Client: A tyrosine stands out on one of the helices at this site on my target, a bacterial DUF1858 domain-containing protein. How does my 94-residue minibinder meet that surface?

Target: MSKQVFTKDMLISDILRIDIRLAPIFMSMGMNCLGCPASQFESLEQACMVHGQDPDYILTALQANYERFQKLDAEKSNEAEAEA

Starting binder: SPKPSKTMKKLYKEVKKIYEEFKKKHPKKDKSPFEDILEMLEYFMYDEELSDKEAIFLILDAVKIMMKNNPEYKKDLQKIANILEDLLKEIDNN

Consultant: That tyrosine is target Y57, and binder I65 and K68 rest against it. The binder's third helix supplies most contacts, helped by its second helix and the loop between them. Every structure and outcome here is a computed prediction rather than a laboratory measurement.

Client: Up, down or flat: how does binder variant E54L+N69D affect binding?

Consultant: Sharply down, by prediction. Binder E54 lies against target R68 and L72, while N69 hydrogen-bonds to target Q53. The variant has no reliable placement, and either replacement could be responsible. The starting design remains the current lead.

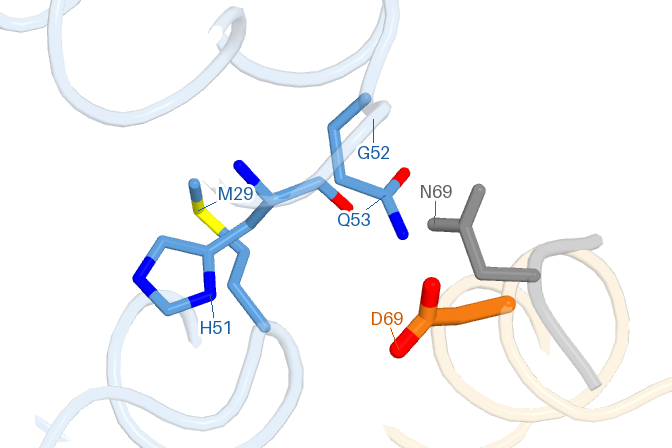
Binder N69D near target M29, H51, G52 and Q53, with the old side chain gray, the new orange and target residues blue. The close-ups each come from a single predicted structure, whose polar contacts are dashed; the text follows the consensus of the predictions, so the two can differ.

Client: Would you expect E49A+K68L to destabilise the complex?

Consultant: No, it is likely much more stable, and becomes the current lead. Loop residue A49 keeps the backbone hydrogen bond to target K76, adds one to target R21 and nestles against that arginine. Binder L68 still meets target Y57. The small alanine may let the loop approach more closely, though the replacements share the credit.

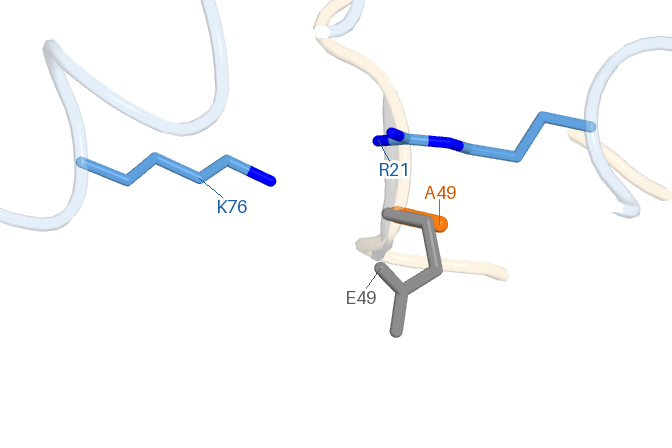
Binder E49A with target R21 and K76.

Client: Suppose someone swaps in K64W+I65T. Is that an upgrade?

Consultant: No, a large predicted downgrade. Binder K64 only grazes target Y57, but I65 sits among target I25, S28, M29, Y57 and I58. No convincing complex emerges, perhaps because threonine is too small and polar for that largely hydrophobic pocket, although tryptophan may contribute.

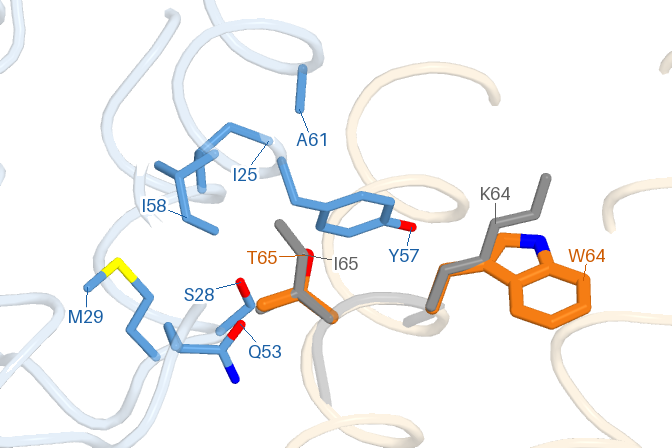
Binder I65T and K64W, laid onto the earlier pose, near target I25, M29, Y57 and I58.

Client: Up, down or flat for M40Q+E48D?

Consultant: Far down in the prediction. Binder M40, on the second helix, covers target P24 and M27, and the backbone of loop residue E48 bonds to target K76. The variant's position is uncertain. Polar glutamine may suit that greasy patch poorly, but it isn't tested alone.

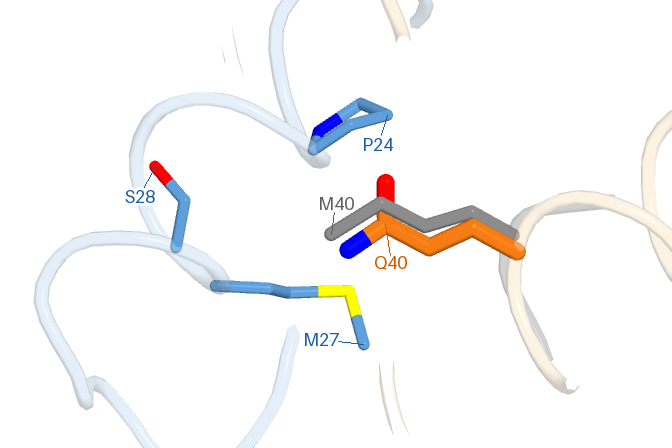
Binder M40Q with target P24, M27 and S28.

Client: Would F57L+L68R destabilise the complex?

Consultant: No, it is likely stabilised, and this becomes the current lead. Binder L57 still touches target R68, binder R68 still touches target Y57, and binder L50 gains contact with target L72. Arginine can lie along an aromatic ring with its charge exposed, but these similar contacts don't reveal which replacement helps.

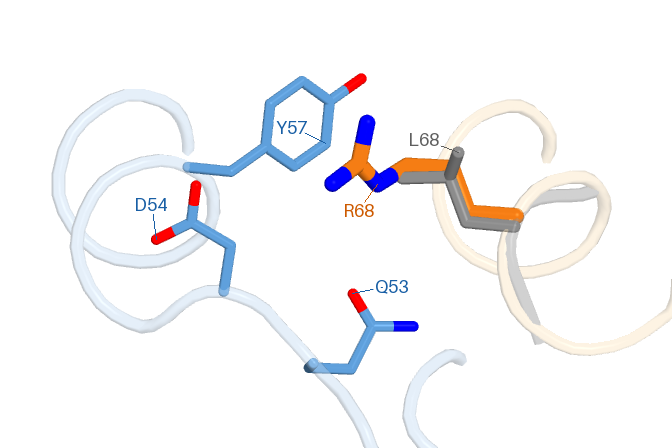
Binder L68R with target Q53, D54 and Y57.

Client: Would L58Y+I65K be an upgrade?

Consultant: No, a major downgrade is predicted. Binder L58 fits against target P24, I25, N65 and F69, and I65 fills the neighbouring pocket. The variant finds no dependable arrangement. Tyrosine may crowd the first spot, and lysine may bury a charge in the second.

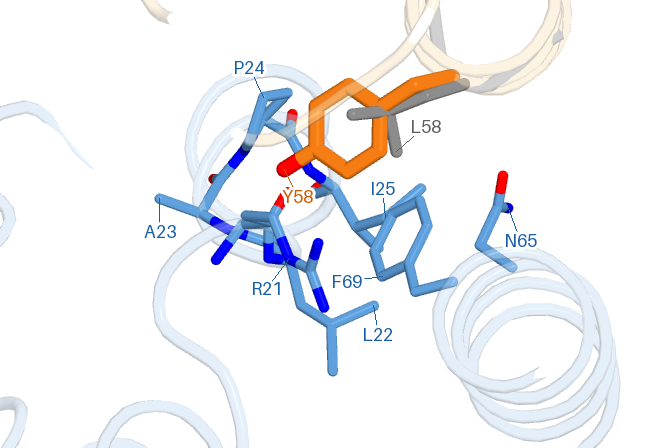
Binder L58Y, laid onto the earlier pose, near target P24, I25, N65 and F69.

Client: Up, down or flat for A49Y?

Consultant: Steeply down, as modelled. Binder A49 tucks against target R21 and bonds to it through the backbone. Tyrosine alone is enough to leave the docking unresolved, suggesting that the loop has little room for a ring here.

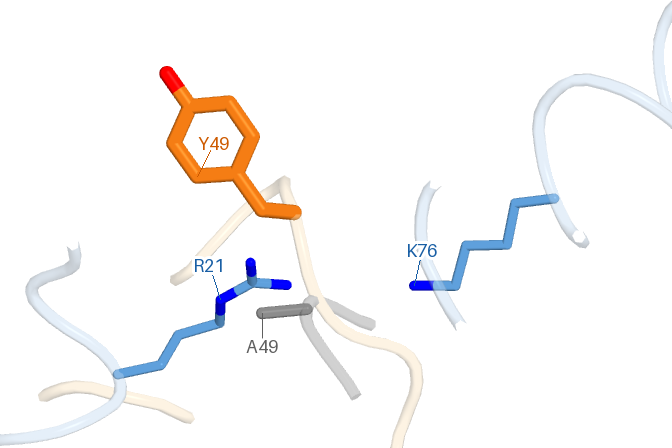
Binder A49Y with target R21 and K76.

Client: Do you expect S51R to destabilise the complex?

Consultant: No, it is likely stabilised, making this the current lead. Serine in the binder's loop scarcely reaches target L72. Arginine lies against that leucine and forms a salt bridge with target E79, so both its length and charge plausibly help. Binder N69 also gains a hydrogen bond to the backbone of target H51.

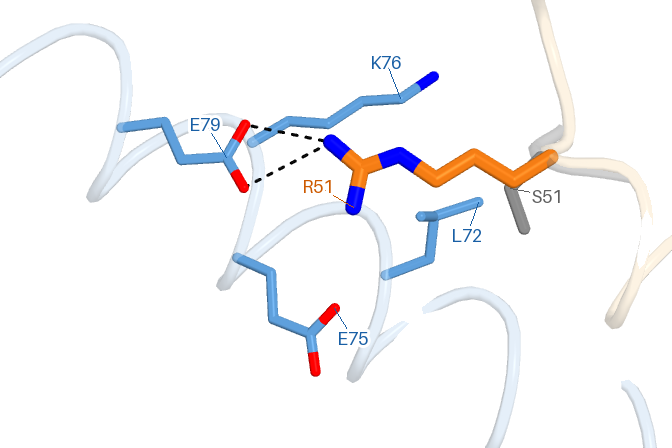
Binder S51R with target L72, E75, K76 and E79.

Client: Suppose we try Y19L+E72K. An upgrade?

Consultant: No, the prediction is a wash, so the current lead stays. These positions, on the binder's first and fourth helices, make no lasting contact with the target before or after, which probably explains the indifference.

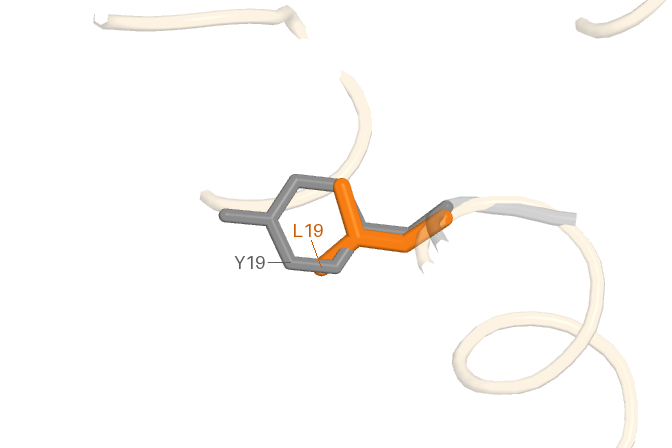
Binder Y19L, with no target residue close enough to draw.

Client: Up, down or flat for E54M?

Consultant: Down, by prediction. Binder E54 touches target L72. Methionine keeps that contact and adds target R68, while binder A49 regains its backbone bond to target K76. Those gains don't explain the decline. Perhaps glutamate's negative charge is useful near target R68, even without a salt bridge.

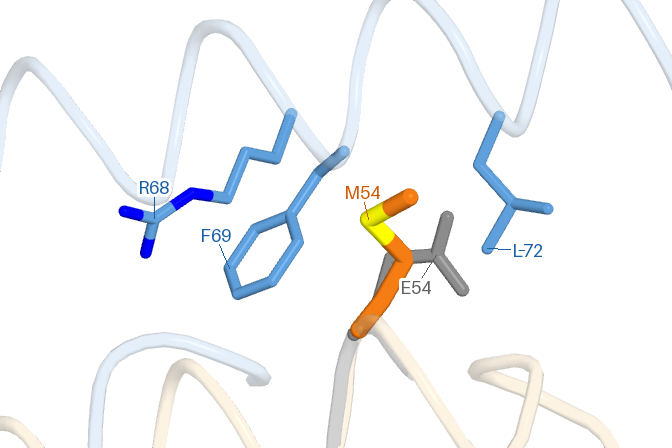
Binder E54M with target R68, F69 and L72.

Client: Would S32K+E72K destabilise the complex?

Consultant: No, stability likely stays about the same, and neither is kept. Binder loop residue S32 has no consistent target contact, and lysine merely brushes target G30, M31 and N32. Binder position 72 again stays clear of the interface.

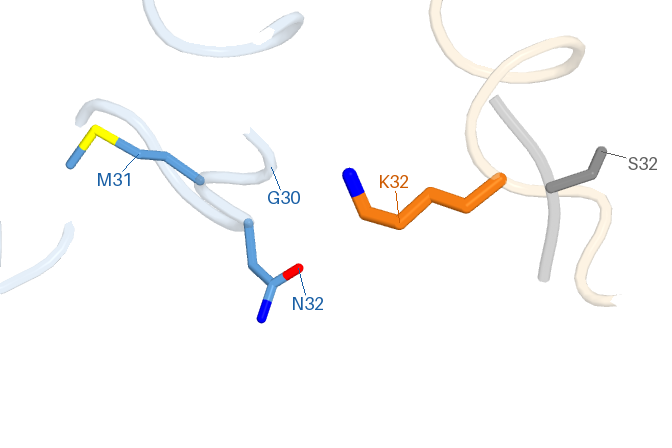
Binder S32K with target G30, M31 and N32.

Client: Is K64F an upgrade?

Consultant: No, more of a wash in the prediction, and it isn't adopted. On the binder's third helix, phenylalanine only skims target Y57, just as lysine does. The rings apparently don't meet well enough to pay off.

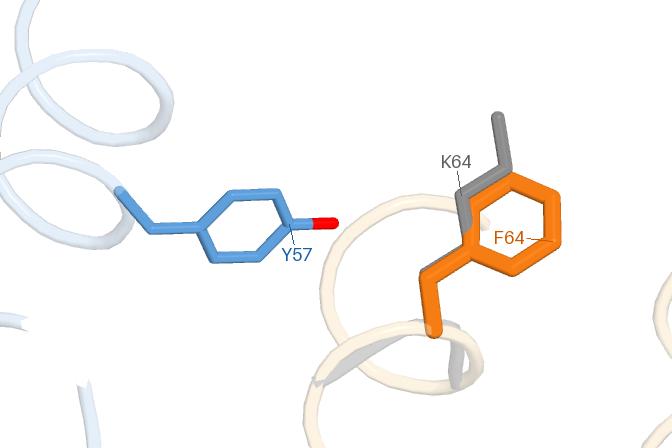
Binder K64F with target Y57.

Client: Up, down or flat for D61M+A62L?

Consultant: Heavily down, as computed. Binder D61 hydrogen-bonds to target N65, and A62 lightly touches target P24, I25 and S28. The variant cannot be placed with confidence. Methionine gives up the polar group, and leucine may push the helices apart.

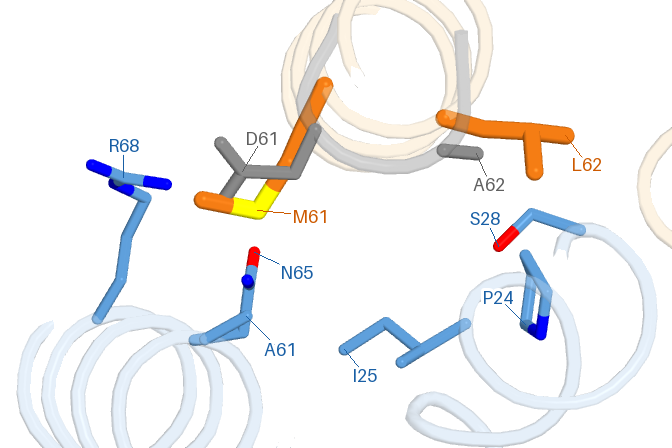
Binder D61M and A62L near target P24, I25, S28, N65 and R68.

Client: Would you expect A62F+I65S to destabilise the complex?

Consultant: Yes, likely by a wide margin. No trustworthy binding geometry remains. Phenylalanine may not fit where binder A62 faces target P24, I25 and S28, while serine probably leaves much of the pocket around binder I65 empty.

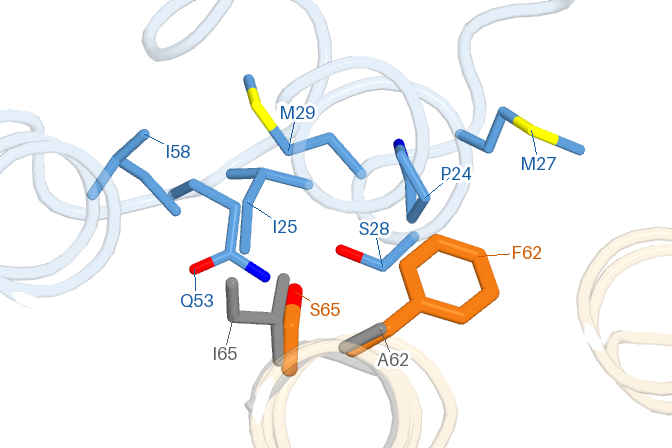
Binder I65S and A62F, laid onto the earlier pose, near target P24, I25, S28, M29 and I58.

Client: Suppose someone swaps in F44W+L58M. An upgrade?

Consultant: No, a predicted downgrade. Binder F44 rests on target P24, whereas tryptophan meets target R21 instead. Binder M58 keeps target P24, N65 and F69 but loses I25. Binder A49 and E54 gain contacts with target K76 and R68, respectively, which apparently don't offset the altered hydrophobic fit.

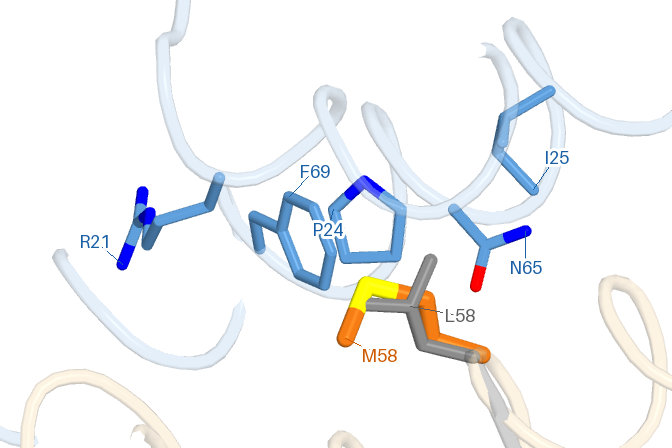
Binder L58M with target R21, P24, I25, N65 and F69.

Client: Up, down or flat for D36M+I65S?

Consultant: Far down, the prediction says. Binder position 36, on the second helix, touches target M27 either way. Binder S65 hydrogen-bonds to target S28 and Q53 but loses isoleucine's packing against I25, S28, M29, Y57 and I58. Polar bonds seem a poor exchange for filling that pocket, though M36 could also contribute.

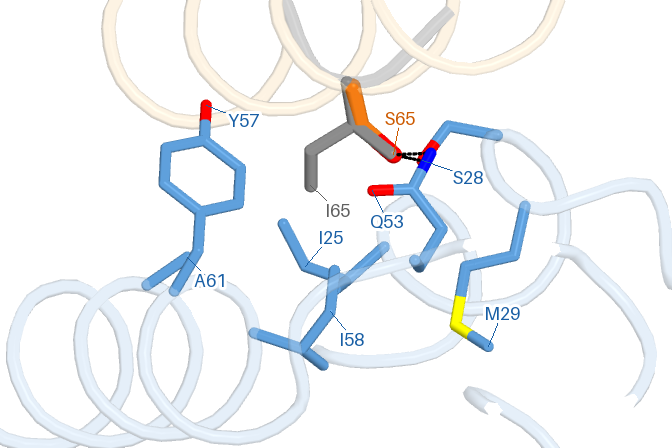
Binder I65S with target I25, S28, M29, Q53, Y57 and I58.

Client: Would L57Q+L58M destabilise the complex?

Consultant: Yes, it is likely destabilised. Binder Q57 still lies against target R68, and M58 keeps all of leucine's partners while adding target L22, so the contacts offer no explanation. Both variants containing M58 fall behind, hinting that branched leucine fits better, but neither isolates it.

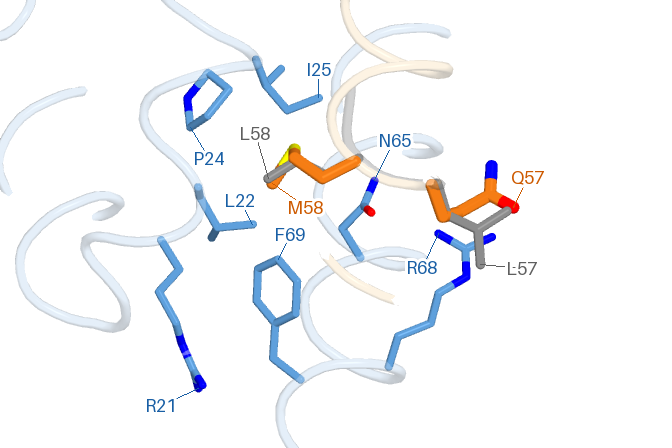
Binder L58M and L57Q near target L22, P24, I25, R68 and F69.

Client: Would E54H+D61Q be an upgrade?

Consultant: No, a large predicted downgrade. Binder H54 touches target R68 as well as L72, Q61 keeps the hydrogen bond to target N65 and adds contact with target A61, and binder A49 regains its bond to target K76. However, binder I65 loses target M29 and its backbone bond to target Q53. Removing two negative charges near target R68 may also hurt.

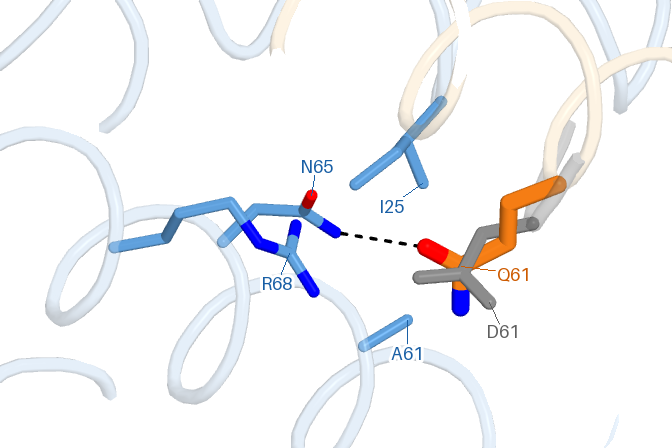
Binder D61Q with target I25, A61, N65 and R68.

Client: Which design comes out best, and what does this target want?

Consultant: The best carries E49A+S51R+F57L+K68R. It is predicted to bind far better than the start, with a confidently modelled interface.

Final binder: SPKPSKTMKKLYKEVKKIYEEFKKKHPKKDKSPFEDILEMLEYFMYDEALRDKEAILLILDAVKIMMRNNPEYKKDLQKIANILEDLLKEIDNN

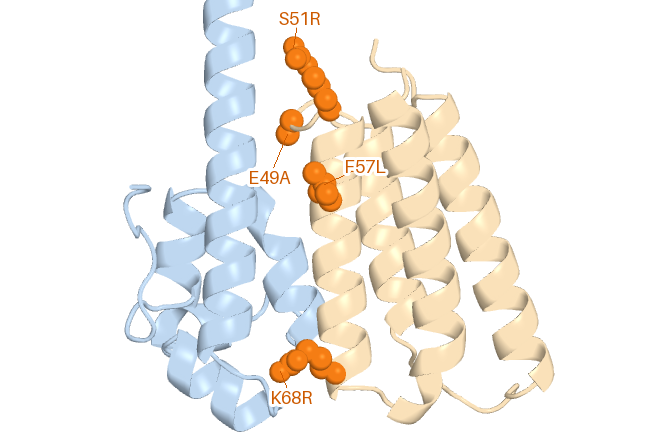
The final complex, with the target pale blue, the binder pale orange and side chains differing from the start as orange spheres.

Consultant: The predictions favor a hydrophobic centre: binder I65 among target I25, M29, Y57 and I58, binder L58 against target P24, I25 and F69, and binder M40 and F44 over target P24.

In the binder's loop, they favor small A49 beside target R21 and long, positive R51 reaching target E79. Along the third helix, they favor acidic E54 and D61, the latter bonding to target N65. Binder L57 meets target R68, while binder R68 and N69 make hydrogen bonds around target Q53 and H51.

They argue against polar residues at binder 65, bulk at 49 or 62, and removing the acids at 54 or 61. Only A49Y, S51R and E54M isolate those preferences, and the rest are inferred from paired replacements. Extra contacts alone are no guarantee, and the peripheral changes at binder 19, 32 and 72, like K64F, bring no clear predicted gain.